A minibinder against an Echinicola SRPBCC domain-containing protein

The target is an SRPBCC domain-containing protein from Echinicola.

Target sequence: MTSIEHLNPIKASKETVYQALISQEGLGKVWTPKLSVRPEVGAINEFDFDEGYITKMKVLELKDNERVFWECVDSDEEWIGTKISFELIEKDGITDVVLKHYDWRELTDFYRFCNYHWAMFLKRLKEYCEGK

Starting binder sequence: QRRDAELARRLGRYRRLAMEELRSHGAKNGSSRRTIRRYFRALRRLYAEVDDAEFSAQIFSFFLRLYRAFLEAVRSQ

This is the structural model for those sequences.
Amino acid sequence: MTSIEHLNPIKASKETVYQALISQEGLGKVWTPKLSVRPEVGAINEFDFDEGYITKMKVLELKDNERVFWECVDSDEEWIGTKISFELIEKDGITDVVLKHYDWRELTDFYRFCNYHWAMFLKRLKEYCEGK
Amino acid sequence: QRRDAELARRLGRYRRLAMEELRSHGAKNGSSRRTIRRYFRALRRLYAEVDDAEFSAQIFSFFLRLYRAFLEAVRSQ
Repeated sequence: MTSIEHLNPIKASKETVYQALISQEGLGKVWTPKLSVRPEVGAINEFDFDEGYITKMKVLELKDNERVFWECVDSDEEWIGTKISFELIEKDGITDVVLKHYDWRELTDFYRFCNYHWAMFLKRLKEYCEGK
Repeated sequence: QRRDAELARRLGRYRRLAMEELRSHGAKNGSSRRTIRRYFRALRRLYAEVDDAEFSAQIFSFFLRLYRAFLEAVRSQ
């Protein structure tokens, strides 16, 4: 199985980045404004991308200020069963965000577009956390 | 506001043109692939201009709709 992997340095504390990744405000500014999010293990978070494309992510793990881990339980067929993790590593006022979207069953054109989709997500996360 | 209206107009135009072109190809798989790849490049370019999650979400959902239409066109050939 194949993964999408990104590393993105953000000039903010890991606490700031973590809060952006677990909250309605942060994910609403970074991913989609149409969402329902609870920062609890076992919660099913919902993200509406319009056109009837709703993605549901089960929160599998939250390690305060260190890790956010989701499983896609409903979405486009190619996303269902895949997993998304964010690892946060802070040093000297910079937080490295390591994003992985893994357990893809096939390298499709959708997989290739999602590489770009996640790059833009991380760009917006950086801008949000840095106050840009 | 002017920037938002321009981006929305560009996305609307891509949506109309892509769907029209896919319909016009009929059973020709090669033409459908060319259409989808051209619009993939256009959508990636549009992504680079966007700093708004709402518009980014609309680009994502349109790409997925276009991708699924392409897969249906390929399967019918």

All structures and effects described here are computed, not measured in experiments.

For p.Tyr67Lys, the predicted binding outlook is negative relative to the starting design, which remains the reference. Tyr67, in the binder's third helix, donates a hydrogen bond to target Glu78 and rests against target Asp109 and Phe110. Lysine might seem suited to these acidic surroundings, but the variant has no reliably modelled complex, so its contacts cannot explain the loss.

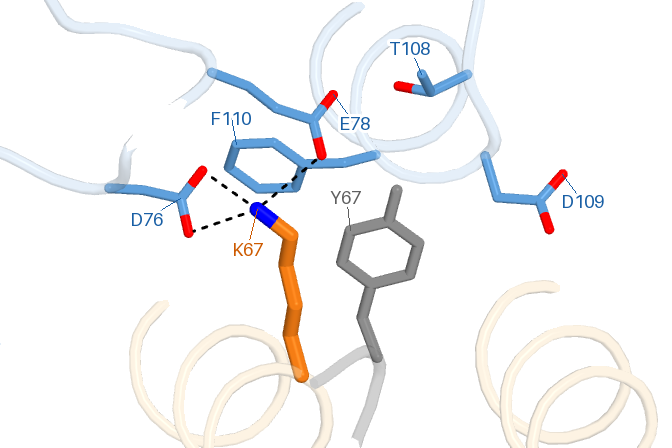
The p.Tyr67Lys site near target Glu78, Asp109 and Phe110, with the old side chain gray, the new one orange and target residues blue. Only one of the repeated predictions is pictured each time, with dashes for its possible hydrogen bonds; the text counts only contacts that most of the models share.

With p.Arg44Gln/p.Ala57Tyr/p.Arg65His/p.Arg68Ile, the binder is expected to bind far less avidly, and the reference stands. Binder Arg65 and Arg68 form salt bridges to target Glu51, Asp76 and Glu78, while Arg44, in the second helix, leans on target Tyr116. The variant gives up these charges and puts a large ring where Ala57 meets target Phe49. Its placement is uncertain, and either lost charge or crowding could be responsible.

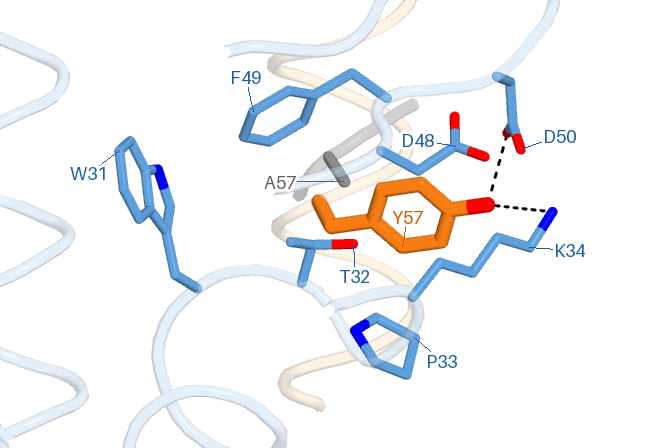
The p.Ala57Tyr site beside target Trp31, Thr32, Pro33 and Phe49.

If the binder takes on p.Phe40Tyr/p.Ala53Arg/p.Phe63Tyr/p.Tyr67Asn, its engagement is predicted to be severely impaired, so none of these is kept. Binder Ala53 lies against target Lys29, where arginine could bring like charges together, and Asn67 lacks the ring that meets target Phe110. Hydroxyls are also added to binder Phe40, near target Asp109, and Phe63, against target Phe110 and Phe113. No dependable complex emerges to separate these effects.

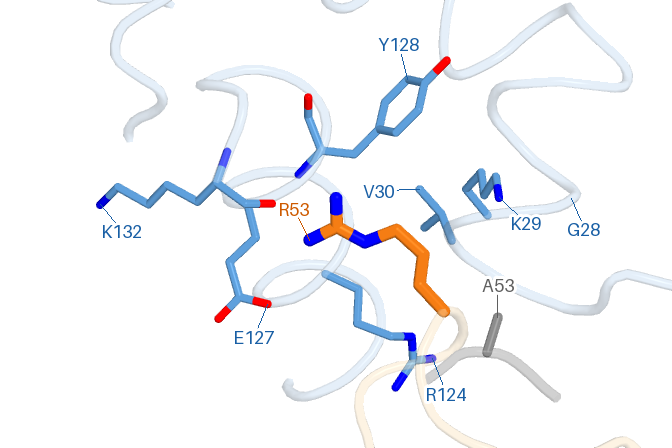
The p.Ala53Arg site, superposed on the reference pose, near target Lys29, Val30 and Arg124.

Modelling suggests that, upon p.Asn29Asp/p.Asp52Ser/p.Ala53Val/p.Tyr67Lys, the binder gains affinity, and this variant becomes the reference. At the start of the third helix, Val53 extends alanine's contact with target Lys29 along Val30, Trp31, Thr32 and Pro33. Binder Lys67 forms salt bridges with target Asp76 and Glu78 and still touches Phe110, while binder Arg68 loses its bridge to Asp76. The new binder loop residues, Asp29 and Ser52, make no persistent target contact.

Since lysine alone is unfavorable, its value evidently depends on its companions. The broader nonpolar contact of Val53 is a plausible contributor, although it is not tested separately.

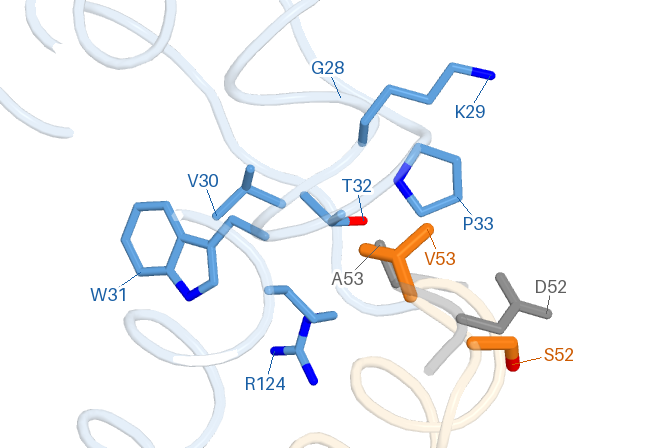
The p.Ala53Val and p.Asp52Ser sites, with target Lys29 through Pro33 and Arg124.

The p.Leu43Met/p.Val53Asn variant shows a large loss of predicted binding relative to the reference and is set aside. Binder Leu43 only grazes target Phe113, whereas Val53 is well seated against target Lys29 through Pro33. Asparagine is of similar size but needs hydrogen-bond partners, so it may suit this seat poorly. The complex is too uncertain to confirm this or to exclude an effect of methionine.

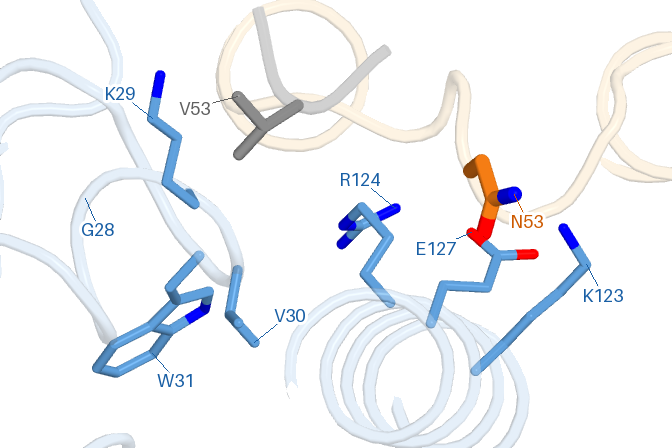
The p.Val53Asn site, superposed on the reference pose, near target Lys29, Val30 and Trp31.

For p.Arg44His/p.Phe60Gln, the predicted outlook is strongly negative, and the reference is unchanged. Binder Phe60, in the third helix, sits among target Phe49, Trp79, Phe110 and His117. Glutamine would put a polar amide in this aromatic pocket, a likely reason that no convincing binding mode is found. Histidine also shortens the binder side chain that lies across target Phe113 and Tyr116.

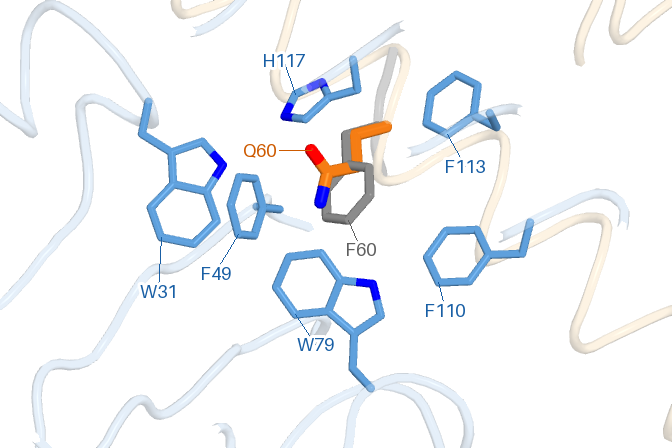
The p.Phe60Gln site among target Phe49, Trp79, Phe110 and His117.

With p.Arg44Leu/p.Tyr47Lys/p.Phe60Ile/p.Phe63Ser, the binder is expected to bind much less avidly, and the variant is dropped. Tyr47, in the second helix, hydrogen-bonds to target His117 and contacts target Phe113 and Met120. Its ring disappears together with those of binder Phe60 and Phe63, while Leu44 shortens the reach toward target Tyr116. No trustworthy complex results, plausibly because so much aromatic surface is removed at once.

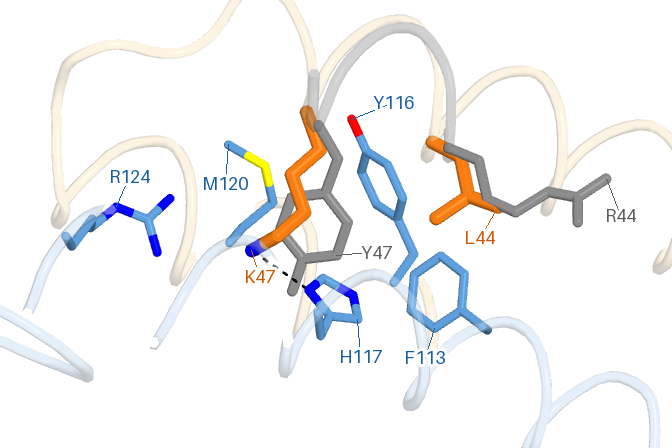
The p.Tyr47Lys and p.Arg44Leu sites facing target Phe113, Tyr116, His117 and Met120.

If the binder takes on p.Tyr47Phe/p.Ala57Trp/p.Phe60Glu/p.Ser61Phe, its engagement is predicted to be greatly impaired, leaving the reference in place. Binder Phe47 cannot hydrogen-bond to target His117, and Glu60 would bury a charge among aromatic rings. Bulky side chains also replace binder Ala57 and Ser61, both next to target Phe49. With the complex unresolved, crowding and charge burial are both reasonable inferences.

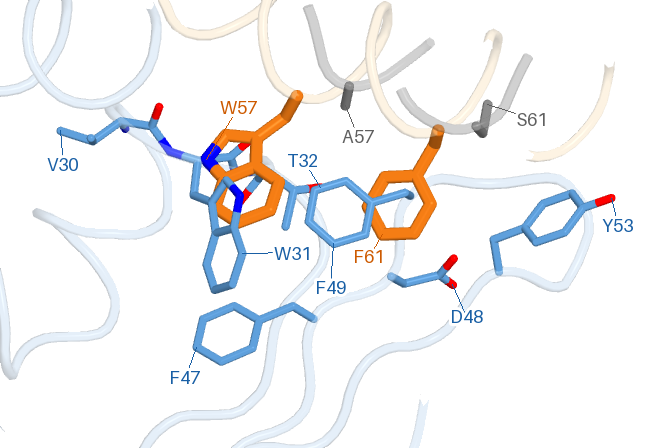
The p.Ala57Trp and p.Ser61Phe sites, superposed on the reference pose, near target Trp31, Phe49 and Tyr53.

Modelling suggests that, upon p.Phe40Met/p.Phe63Met, the binder loses much of its affinity, so both phenylalanines stay. Binder Phe40 rests against target Asp109, and Phe63 against target Phe110 and Phe113. Methionine preserves nonpolar character but is flexible and has no flat face. The variant cannot be placed reliably, which suggests that ring shape matters at one or both positions.

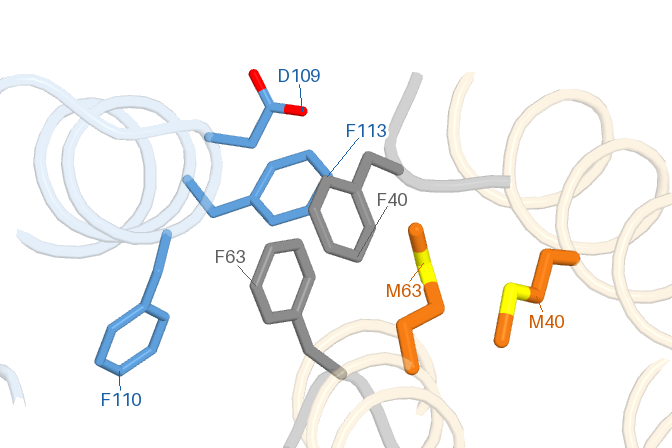
The p.Phe63Met and p.Phe40Met sites beside target Asp109, Phe110 and Phe113.

The p.Ala57Asp/p.Phe60Asp/p.Ser61Glu/p.Arg68His variant falls far below the reference in predicted binding and is discarded. Binder Arg68 by now only brushes target Tyr53, but the other replacements line the third helix with carboxylates. These would face the aromatic pocket and the acidic stretch at target Asp50 and Glu51. Repulsion and the cost of stripping water from charges may explain the absence of a credible complex.

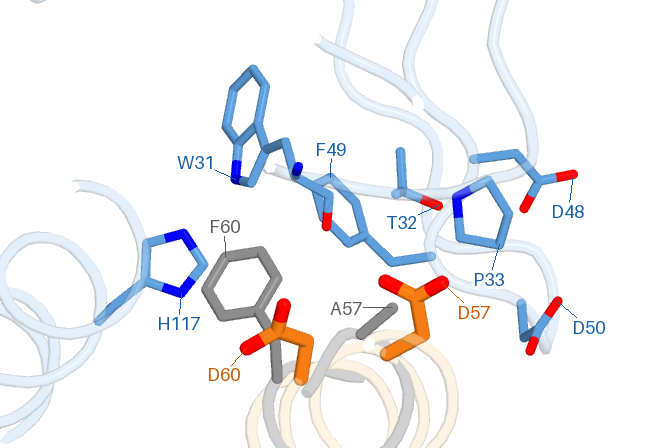
The p.Phe60Asp and p.Ala57Asp sites, superposed on the reference pose, near target Trp31, Phe49, Asp50 and His117.

For p.Tyr47Ser/p.Lys67His, the predicted outlook is sharply negative, and the reference holds. Binder Ser47 is too short to reproduce tyrosine's contacts with target Phe113, His117 and Met120. His67, shorter than lysine and mostly uncharged, is a poor candidate for salt bridges to target Asp76 and Glu78. The modelled arrangement is doubtful, and the loss cannot be divided between the two.

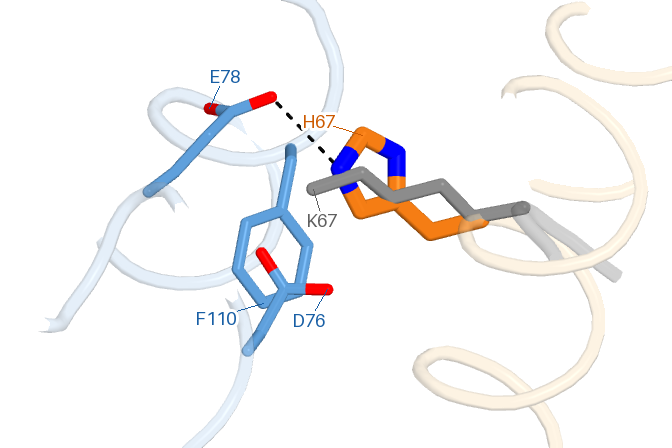
The p.Lys67His site beside target Asp76, Glu78 and Phe110.

With p.Arg44Trp, the binder is expected to bind less avidly, so arginine is retained. Binder Trp44 keeps the contacts with target Phe113 and Tyr116 and adds target Arg112, while binder Phe60 gains contact with Phe113. These contacts do not explain the decline. Arginine's charge or flexibility may matter, and touching more of the target is evidently not enough.

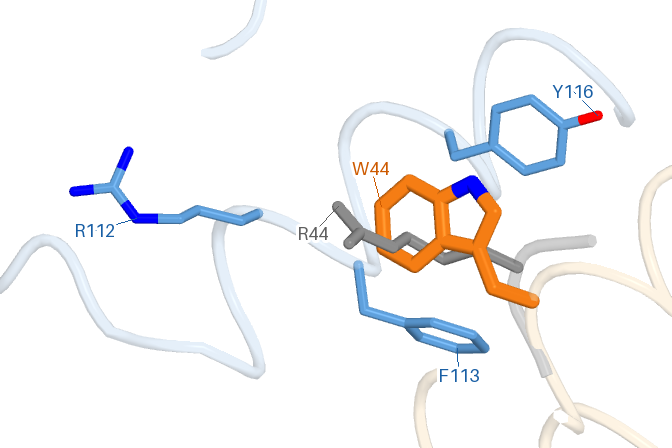
The p.Arg44Trp site against target Arg112, Phe113 and Tyr116.

If the binder takes on p.Arg37Asn/p.Phe40Val/p.Phe60Tyr/p.Phe63Gly, its engagement is predicted to be heavily impaired, and none is adopted. Binder Arg37 forms a salt bridge with target Asp109, which Phe40 also touches, and both are shortened. Tyr60 adds a hydroxyl within the target's aromatic pocket, while Gly63 removes the ring against target Phe110 and Phe113 and may loosen the helix. No settled complex shows which matters most.

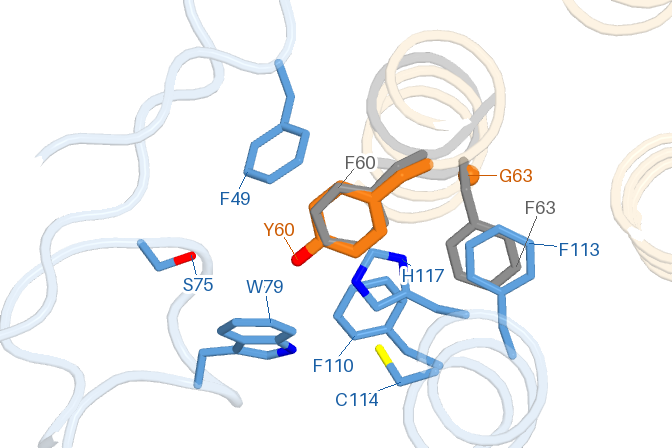
The p.Phe60Tyr and p.Phe63Gly sites among target Phe49, Trp79, Phe110 and Phe113.

Modelling suggests that, upon p.Gly26Ser/p.Arg44Phe/p.Tyr47Ala/p.Leu64Ala, the binder loses affinity, so the reference is kept. Binder Ala47 abandons target Phe113 and His117 and only skims Met120, although binder Ile59 and Ser56 take up contacts with Phe113 and His117, respectively. Binder Phe44 reaches target Arg112 as tryptophan does, Ala64 loses contact with target Asp76, and the loop residue Ser26 stays clear of the target. The complex thus survives without Tyr47, but its neighbors may compensate only partly.

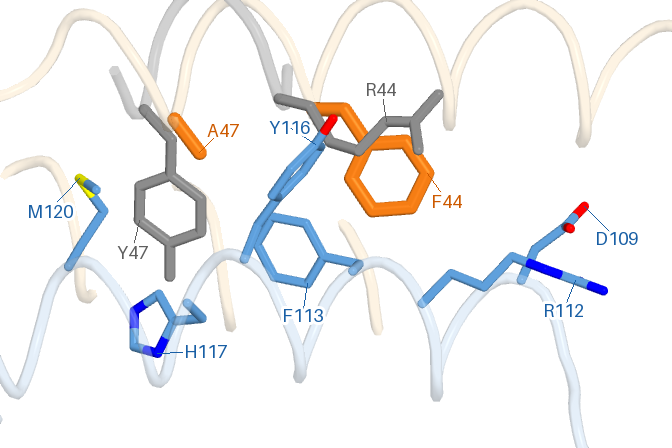
The p.Tyr47Ala and p.Arg44Phe sites facing target Arg112, Phe113, Tyr116, His117 and Met120.

The p.Ala57Leu/p.Arg65Ala variant shows a large predicted loss of binding against the reference and is not carried forward. Binder Ala57 lightly touches target Trp31, Thr32 and Phe49, where leucine may not fit. Binder Ala65 cannot supply arginine's salt bridge to target Glu51. Either could account for the lack of a well-defined complex.

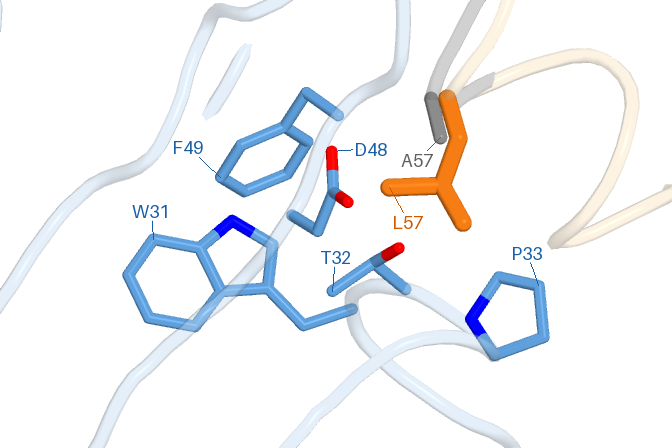
The p.Ala57Leu site, superposed on the reference pose, near target Trp31, Thr32 and Phe49.

For p.Arg15Lys/p.Phe63Tyr, the predicted outlook is positive, and the variant becomes the reference. In the first helix, Lys15 forms a salt bridge with target Glu51, which arginine only approaches. Binder Tyr63 preserves the ring contacts with target Phe110 and Phe113. Binder Ala48 gains target Tyr116 and Phe60 gains Phe113, while binder Arg37 and Phe40 withdraw from target Asp109.

The new charge pair may help, but the two replacements are not separated. Tyr63 is at least tolerated here, so the earlier loss that included it probably reflects its context.

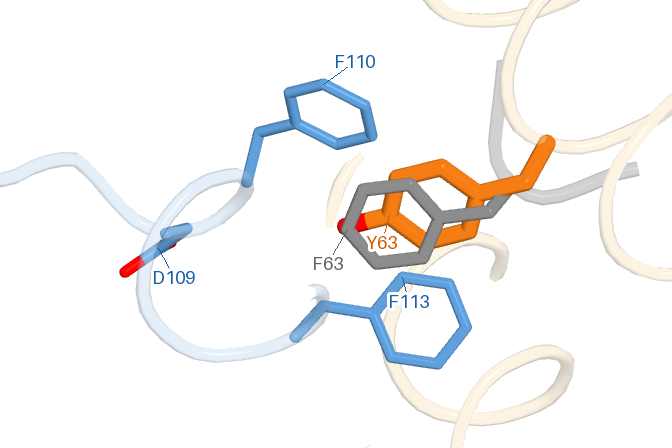
The p.Phe63Tyr site beside target Asp109, Phe110 and Phe113.

With p.Leu64Ala, the binder is expected to bind more avidly, and alanine joins the reference. Binder Ala64 keeps leucine's contacts with target Tyr53 and Phe110 but no longer meets target Asp76. Binder Phe60 now also reaches target Tyr53 and Cys114, and binder Ala57 settles against target Phe49. The smaller side chain probably lets the helix seat more closely, outweighing the loss of a hydrogen bond from binder Ser61 to the backbone of target Asp50. The earlier decline involving Ala64 therefore likely arises from the accompanying replacements.

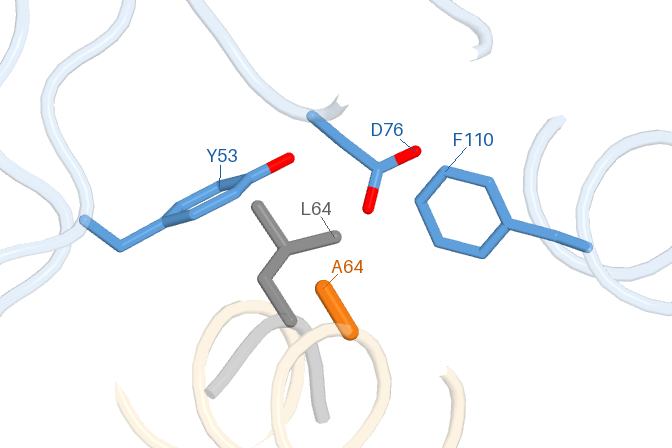
The p.Leu64Ala site among target Tyr53, Asp76 and Phe110.

If the binder takes on p.Phe55Leu/p.Ser61Gly, its engagement is predicted to be enhanced, and both are carried forward. Binder position 55 has no lasting target contact with either side chain. Gly61 gives up serine's hydrogen bond to the backbone of target Phe49 and only lightly touches that region. However, binder Ala57 gains target Thr32, and binder Phe62 and Arg65 close against target Glu51, while binder Tyr47 leaves target Met120. Glycine may permit a closer approach, though Leu55 could contribute through the binder's own fold.

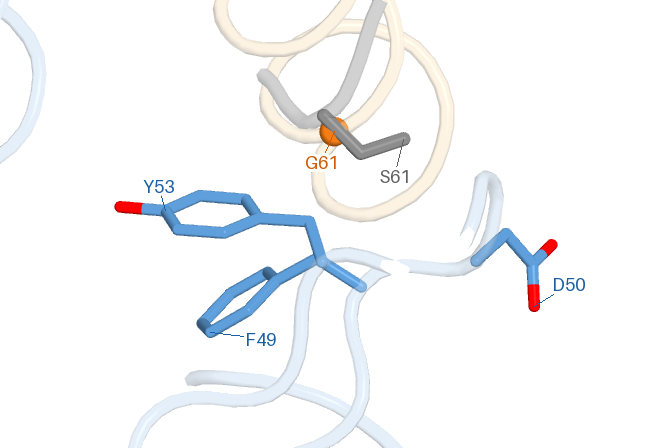
The p.Ser61Gly site beside target Phe49, Asp50 and Tyr53.

This variant is the best design overall, with a confidently modelled interface and predicted binding far better than at the start.

Final binder sequence: QRRDAELARRLGRYKRLAMEELRSHGAKDGSSRRTIRRYFRALRRLYAEVDSVELSAQIFGFYARLKRAFLEAVRSQ

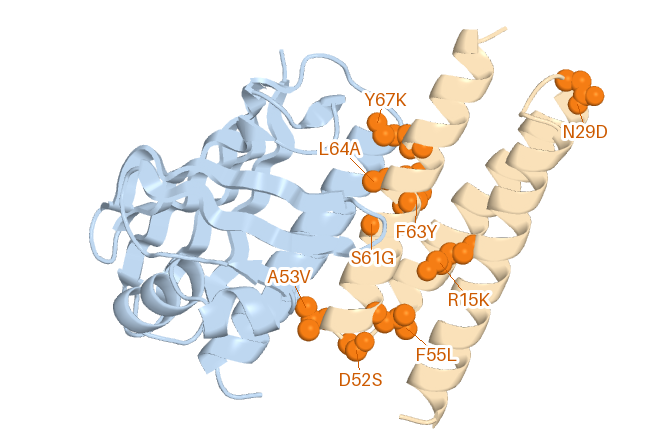
The final complex, with the target pale blue, the binder pale orange and side chains that differ from the start as orange spheres.

The predictions favor a binder whose third helix sets Phe60 into the target pocket formed by Phe49, Tyr53, Trp79, Phe110, Phe113, Cys114 and His117. Every variant that replaces it fares much worse, although always with other changes. Phenylalanine or tyrosine suits binder position 63, against target Phe110 and Phe113. From the second helix, Tyr47 supplies a ring and a hydrogen bond to target His117, and arginine is preferred to tryptophan at position 44.

Around this core, the models favor small residues at binder positions 57, 61 and 64, and compact, nonpolar valine at 53 against target Lys29 through Pro33. Positive charges suit the acidic rim, with binder Lys15 and Arg65 meeting target Glu51 and, in a suitable background, Lys67 meeting target Asp76 and Glu78. They argue against polar or charged residues in the aromatic pocket, added bulk or acidity at binder positions 57 and 61, and removal of the rings at 47, 60 and 63.